Target, a peptidase A2 domain-containing protein from Prevotellaceae: MKKSITQKYPAKAESILSSCFVIKPATNNKLEYCEAKDVLWDTGATNTIISRNIADALGLEPIQKAIIAGIGGNVEAYTYKISLYFAKEGAWIKDLEVLACDLEDNDIIIGMDTITRGDLAITNKNGETWFSFRIPSQEHIEFE

Starting design, a minibinder of 65 residues: PSKKIKKLAKELAKEVFKHGHEALLAAAFENGVKVAPIVNVDNLEEYFNEKELKKLLKALKKLDQ

Computed backbone of the complex, before any changes:
Amino acid sequence: MKKSITQKYPAKAESILSSCFVIKPATNNKLEYCEAKDVLWDTGATNTIISRNIADALGLEPIQKAIIAGIGGNVEAYTYKISLYFAKEGAWIKDLEVLACDLEDNDIIIGMDTITRGDLAITNKNGETWFSFRIPSQEHIEFE
Amino acid sequence: PSKKIKKLAKELAKEVFKHGHEALLAAAFENGVKVAPIVNVDNLEEYFNEKELKKLLKALKKLDQ
């Protein structure tokens, strides 16, 4: 039975951070992965992005080229196929196509392309932020 | 490595091919077995000792049920 990906903060959180493993798709008889220690959940991002350092360290094979619009103009980036394993929870997010970019503060930014595959909840009862995410989506929640 | 260890490694590789390489990682994490960043499934005895191979094999064989 799949478990949700969770993070429980003892106070109000300024961001939702987790850690996971990034898994390279099998292309031969090798298991290849690396750890992503700083994984930001960002509903303001359309696309899920990994650090270029992760793509390089895993030797990921590019799928297609993408153009990213930025303040200083367009930047070329490649997409890659990965899976994520959240070892604390024993939860998978499989078969993601992600952009690889230079990231200053994060190993991964999980965007709406991934978030909309499931249900995401953030609650702040007693000033303690709880985050939970599950795949697949199971229900709509409307507060009174 | 002994014949016993090589046999365990081959049996484990068979289960890995059956269930996917992600299953090996999950089994290792759930059983407290460290995994190198790159593991060649053809040579699992180079990455795990006999005790670890037995743990991983037991865990993956549960997935056969």

The site lay across several target strands and their adjoining loops. The binder's second helix covered a largely hydrophobic surface formed by target F21, I23, L31, Y33, Y85 and W92. A short binder strand and its flanking loops made backbone hydrogen bonds with target N29, L31 and Y33. All structures and effects on binding described here came from prediction rather than laboratory measurement. Each step edited the parent, meaning the best design up to that point, and only improvements were carried forward.

## Step 1: position 23

The edit was A to S at position 23, a second-helix residue with no consistent target contact. The variant was predicted to be a far better binder than the parent and replaced it. S23 made no consistent contact either, but binder E22 gained a salt bridge to target K94, and binder H21 traded contact with target L31 for packing and a hydrogen bond at target N29. The effect was probably indirect, perhaps through the seating of the helix.

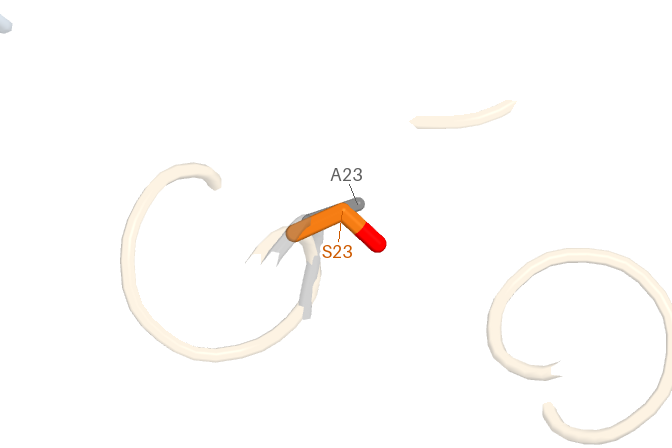
A to S at position 23, with the old side chain gray and the new one orange; target residues, otherwise blue, were too distant to draw. The close-ups each come from a single predicted structure, whose polar contacts are dashed; only those that persist from model to model count as bonds in the text.

## Step 2: positions 29 and 38

This step combined F to V at position 29 with I to T at position 38. In the helix, binder F29 had touched target F21, Y85 and A87; in the strand, I38 had touched target E32. The predicted consequence for complex formation was a gain, and both edits were kept. V29 retained target F21 and Y85, and T38 retained target E32. Binder L25 now reached target F21, and binder E30 hydrogen-bonded to target Y85. The smaller valine may have let the helix settle closer, but neither edit was tested alone.

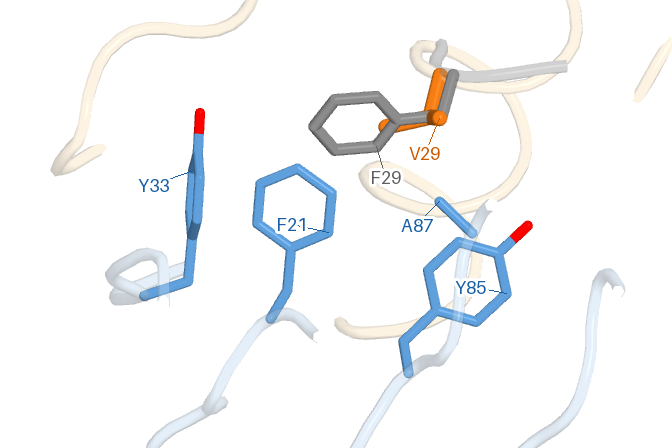
F to V at position 29, with target F21, Y33, Y85 and A87.

## Step 3: position 40

The edit N to D at position 40 changed a strand residue that only grazed target N29 and K30. In the model, the mutant looked like an improvement, and it became the parent. D40 remained peripheral, while binder E22 added packing against target K94. The new negative charge plausibly complemented target K30.

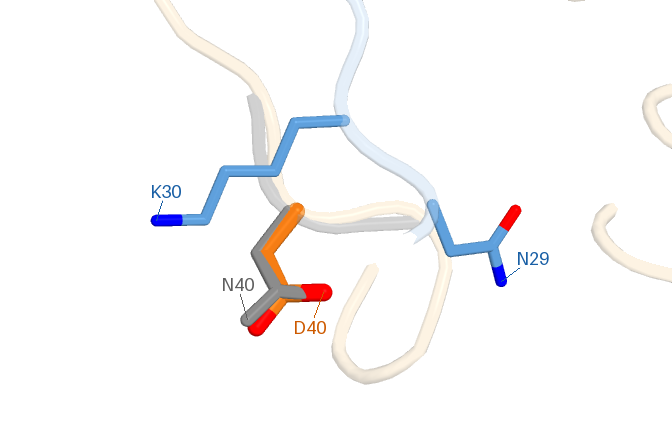
N to D at position 40, with target N29 and K30.

## Step 4: position 26

The edit A to I at position 26 enlarged a helix residue lying against target Y85 and W92. The variant was predicted to bind far worse than the parent. It could not be placed reliably on the target, suggesting that the two aromatic rings left too little room for a branched side chain.

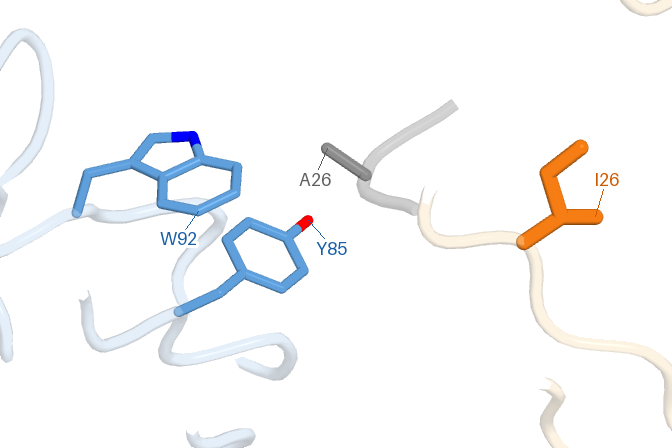
A to I at position 26, overlaid on the parent's pose, with target Y85 and W92.

## Step 5: position 41

The edit was V to M at position 41, a loop residue that met target N29 through packing and a backbone hydrogen bond. It made essentially no difference to computed complex formation. M41 kept both interactions and reached target L31, while binder D42 lost its packing on target N29. A longer nonpolar side chain appeared acceptable here.

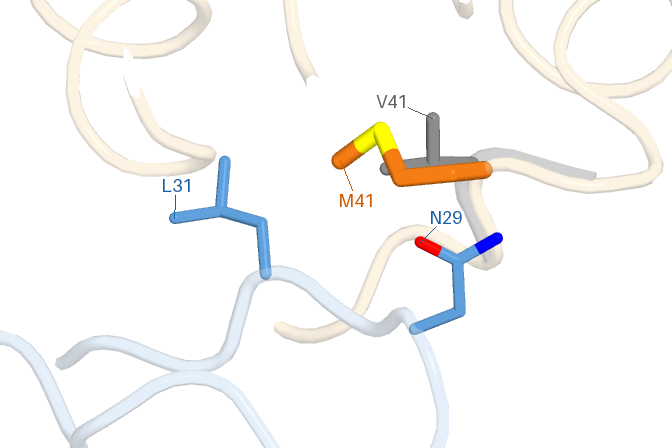
V to M at position 41, with target N29 and L31.

## Step 6: positions 21 and 38

This step paired H to P at position 21 with T to D at position 38. In the helix, binder H21 had contacted target A26, N29, K30 and L31, while T38 had rested on target E32. The prediction looked like a large setback. P21 kept only target A26 and L31, and D38 stayed against target E32. Proline may have disturbed the helix, or the neighboring acids may have repelled each other.

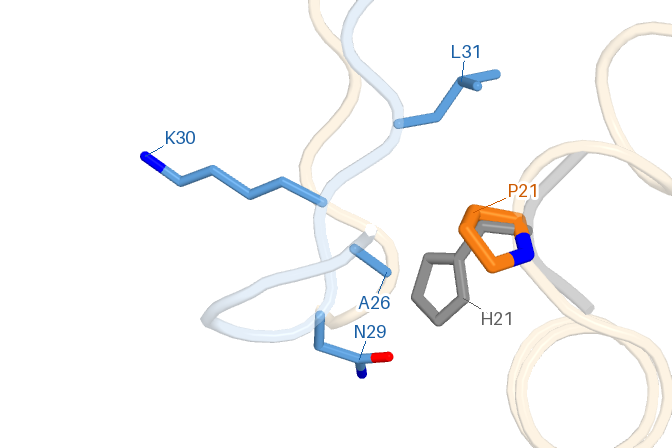
H to P at position 21, with target A26, N29, K30 and L31.

## Step 7: position 29

The edit V to I at position 29 lengthened a side chain touching target F21 and Y85. The variant was predicted to be about as good a binder as the parent. I29 also reached target A87, a contact that apparently added little.

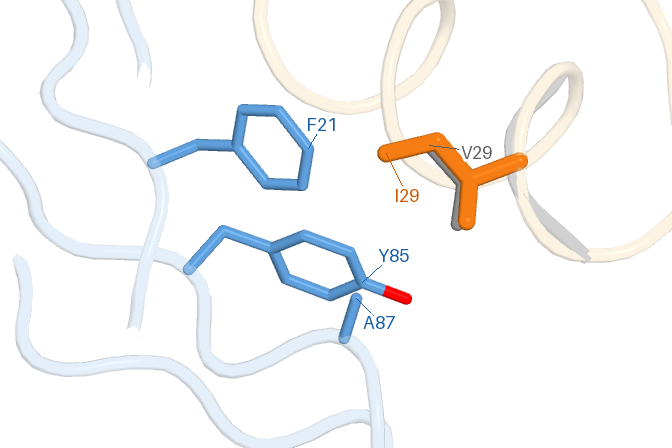
V to I at position 29, with target F21, Y85 and A87.

## Step 8: position 41

The edit was V to K at position 41, where valine had rested on target N29. The computed result was a large loss in binding. K41 kept the backbone hydrogen bond and also contacted target K30, while binder H21 shifted from target N29 and K30 toward target K24 and P25. Since methionine had been tolerated, a positive charge beside target K30 was a likelier cause than length.

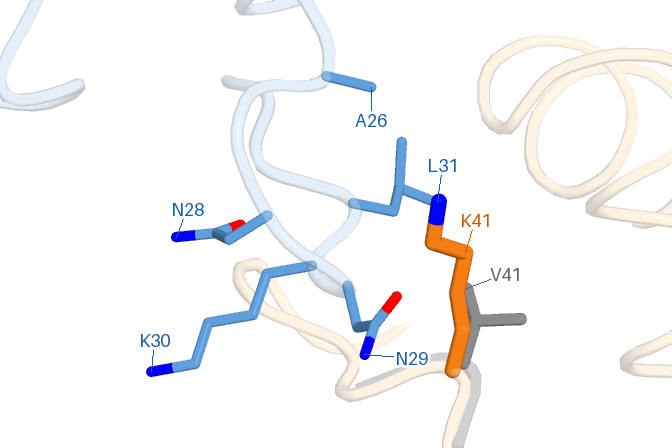
V to K at position 41, with target A26, N28, N29, K30 and L31.

## Step 9: position 29

The edit V to L at position 29 altered the size and branching of the side chain facing target F21 and Y85. In the model, the mutant looked roughly level with the parent. L29 held the same two contacts, suggesting that the exact aliphatic shape mattered little.

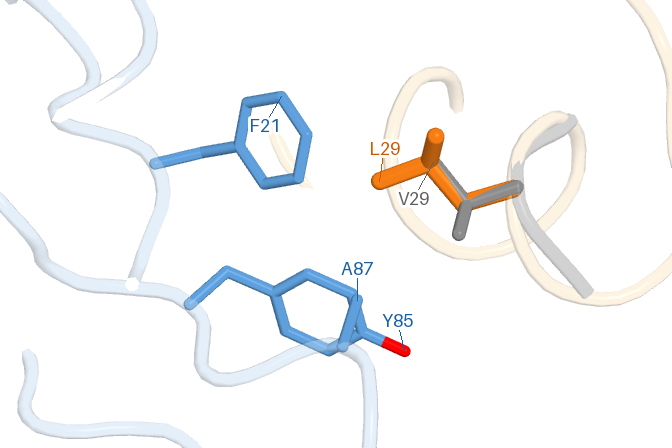
V to L at position 29, with target F21, Y85 and A87.

## Step 10: position 30

The edit was E to F at position 30, a helix residue hydrogen-bonded to target Y85. The variant was predicted to be a much worse binder than the parent. F30 found no stable partner, and binder V29 also lost target Y85. The glutamate had probably helped anchor this part of the helix to the tyrosine.

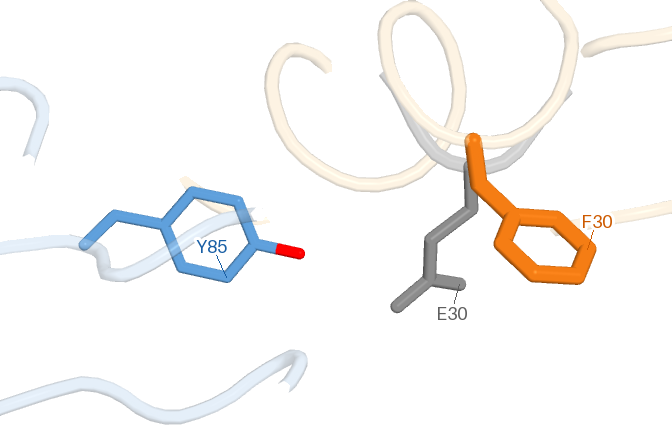
E to F at position 30, with target Y85.

## Step 11: positions 24 and 42

This step combined L to F at position 24 with D to H at position 42. Binder L24, in the helix, had touched target L31; D42, in a loop, had packed against and hydrogen-bonded to target N29. The predicted consequence was a large loss. Both replacements kept those contacts, but binder H21 lost its hydrogen bond, and binder E22 and L25 lost packing on target K94 and F21, respectively. Added bulk or the lost negative charge could have been responsible.

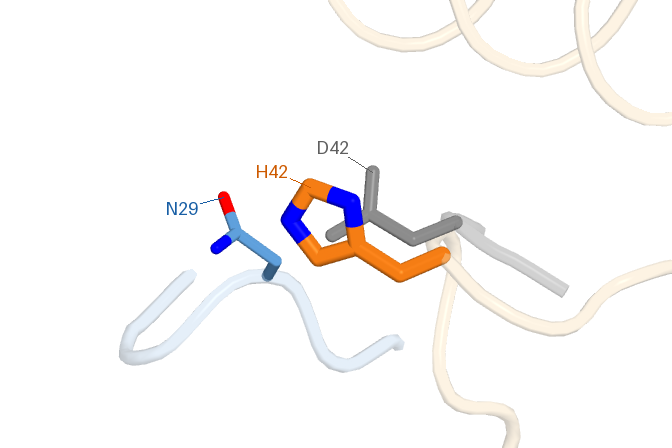
D to H at position 42, with target N29.

## Step 12: positions 21 and 39

The edits were H to P at position 21 and V to F at position 39. Binder H21 had lain against the target loop around N29, and V39 had paired with the backbone of target L31. The modelled mutant looked like a major setback. No reliable binding arrangement emerged, so contacts could not distinguish a disturbed helix from a crowded strand.

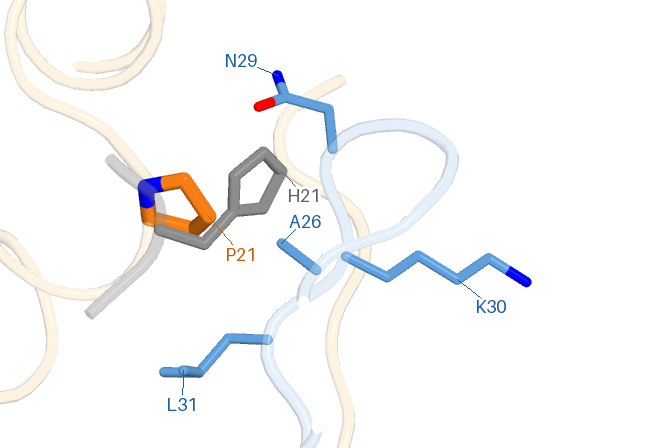
H to P at position 21, with target A26, N29, K30 and L31.

## Step 13: position 42

The edit D to A at position 42 shortened a side chain hydrogen-bonded to target N29. The variant was predicted to be a worse binder than the parent. A42 only brushed that residue, and binder H21 and E22 each lost some contacts. The carboxylate probably helped hold the binder and target loops together.

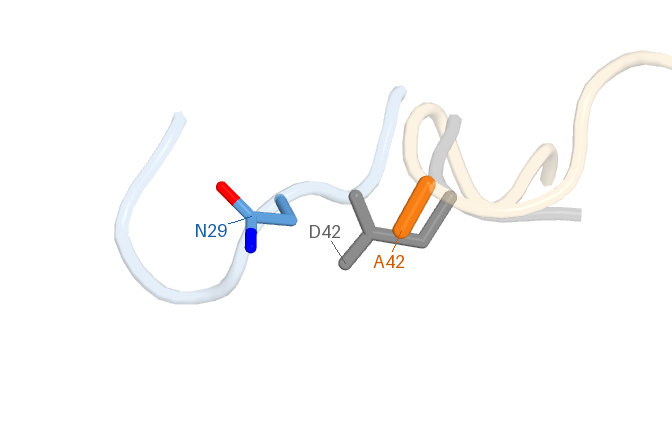
D to A at position 42, with target N29.

## Step 14: position 21

The edit was H to R at position 21, where histidine had touched target A26, N29, K30 and L31. The computed effect on complex formation was a loss. R21 retained only target A26 and N29, and binder E22 and V29 lost packing on target K94 and Y85, respectively. A long cationic side chain may have fitted poorly near target K24 and K30.

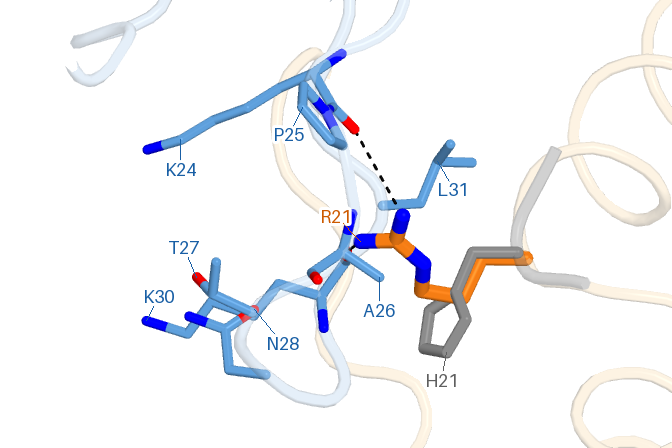
H to R at position 21, with target residues including K24, A26, K30 and L31.

## Step 15: position 21

The edit V-for-H exchange, H to V at position 21, replaced the same histidine, which had also hydrogen-bonded to target N29. In prediction, the mutant looked about even with the parent. V21 touched only target A26 and L31, so that hydrogen bond appeared dispensable. Proline had kept these same contacts in step 6, suggesting that the setback there had another cause.

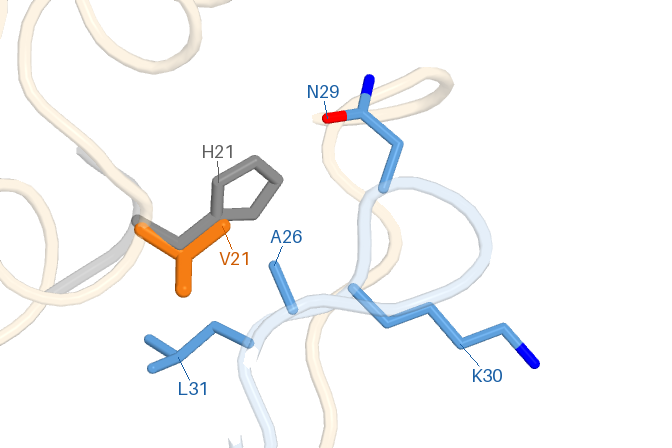
H to V at position 21, with target A26, N29, K30 and L31.

## Step 16: positions 22 and 42

This step paired E to K at position 22 with D to N at position 42. In the helix, binder E22 had touched target I23 and W92 and formed a salt bridge with target K94; D42 had hydrogen-bonded to target N29. The variant was predicted to bind far worse than the parent. K22 kept the packing without the salt bridge, and N42 scarcely reached target N29. Either loss could have contributed, as could repulsion between the lysines.

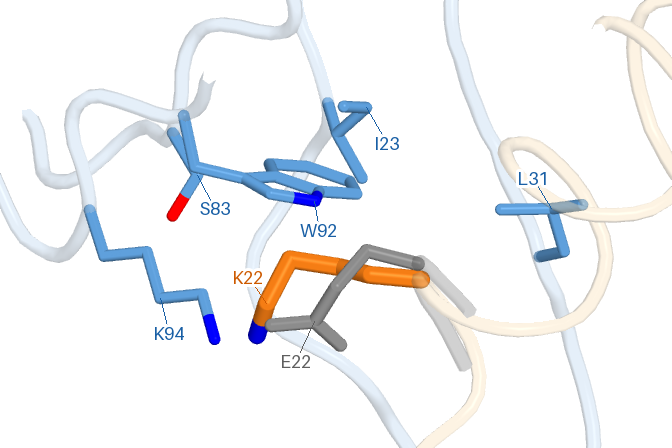
E to K at position 22, with target I23, L31, S83, W92 and K94.

## Step 17: position 22

The edit E to N at position 22 changed only the salt-bridge partner of target K94. The predicted consequence was a large loss in binding. N22 still touched target I23 and W92 but no longer K94, pointing to a need for glutamate's charge and reach.

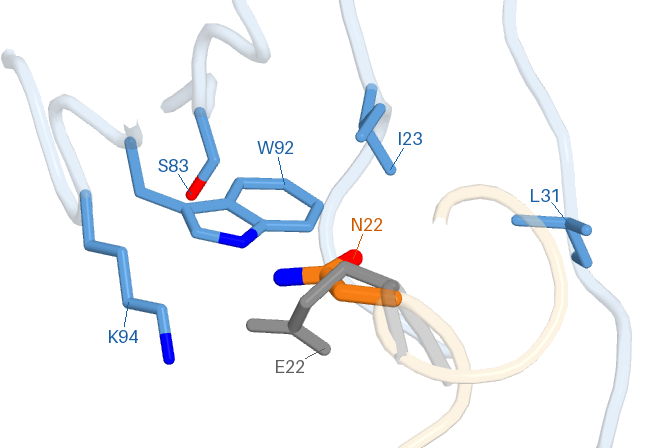
E to N at position 22, with target I23, L31, S83, W92 and K94.

## Step 18: positions 26 and 37

The edits were A to K at position 26 and P to V at position 37. Binder A26 had faced target Y85 and W92, and P37, in a loop, had made a backbone hydrogen bond with target Y33. The modelled mutant looked like a severe setback and had no dependable placement on the target. Crowding at position 26 would agree with step 4, although losing the rigid proline may also have mattered.

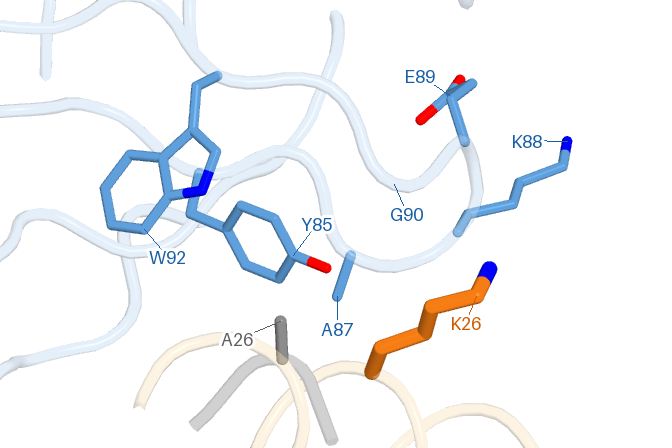
A to K at position 26, with target residues including Y85, A87 and W92.

## Step 19: position 40

The edit was D to I at position 40, where aspartate had lightly touched target N29 and K30. The variant was predicted to be a worse binder than the parent. I40 was similarly peripheral, and binder H21 lost its hydrogen bond to target N29. Aspartate's advantage over both asparagine and isoleucine was consistent with attraction to target K30.

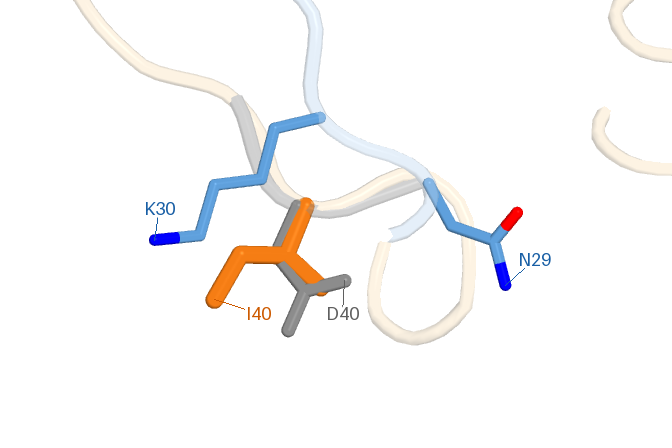
D to I at position 40, with target N29 and K30.

## Best design and target preferences

The best design emerged from step 3 and was predicted to bind far better than the start. It carried A to S at position 23, F to V at position 29, I to T at position 38 and N to D at position 40.

Final sequence: PSKKIKKLAKELAKEVFKHGHESLLAAAVENGVKVAPTVDVDNLEEYFNEKELKKLLKALKKLDQ

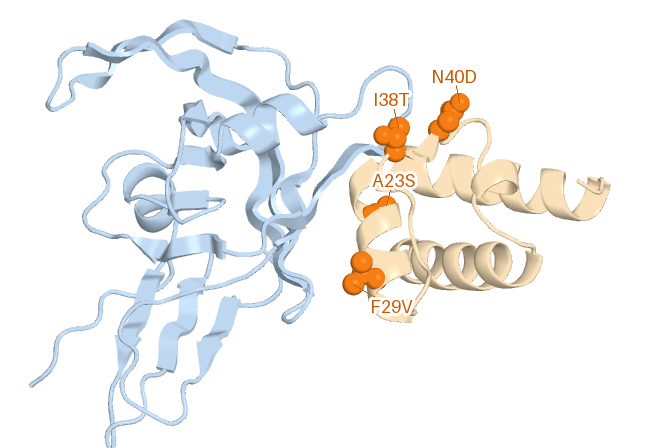
The final complex, with the target pale blue, the binder pale orange and the side chains that differ from the start as orange spheres.

The predictions favored a helix laid across the target's hydrophobic surface, with binder L24 and L25 supplying packing, a small residue at position 26 and an aliphatic one (V, I or L) at position 29. Serine was preferred to alanine at position 23, and position 21 accepted histidine or valine. Alongside the helix, binder residues 35 to 37, 39 and 41 made backbone hydrogen bonds to target Y33, L31 and N29, with a nonpolar side chain favored at position 41.

Acidic side chains were favored at four binder positions: E22 against target K94, E30 against target Y85, D40 near target K30 and D42 against target N29. The predictions argued against removing these acids, enlarging position 26, or placing a positive charge at position 21 or 41. Proline at position 21, phenylalanine at 24 or 39, valine at 37 and aspartate at 38 also warranted caution, although each appeared only alongside another edit.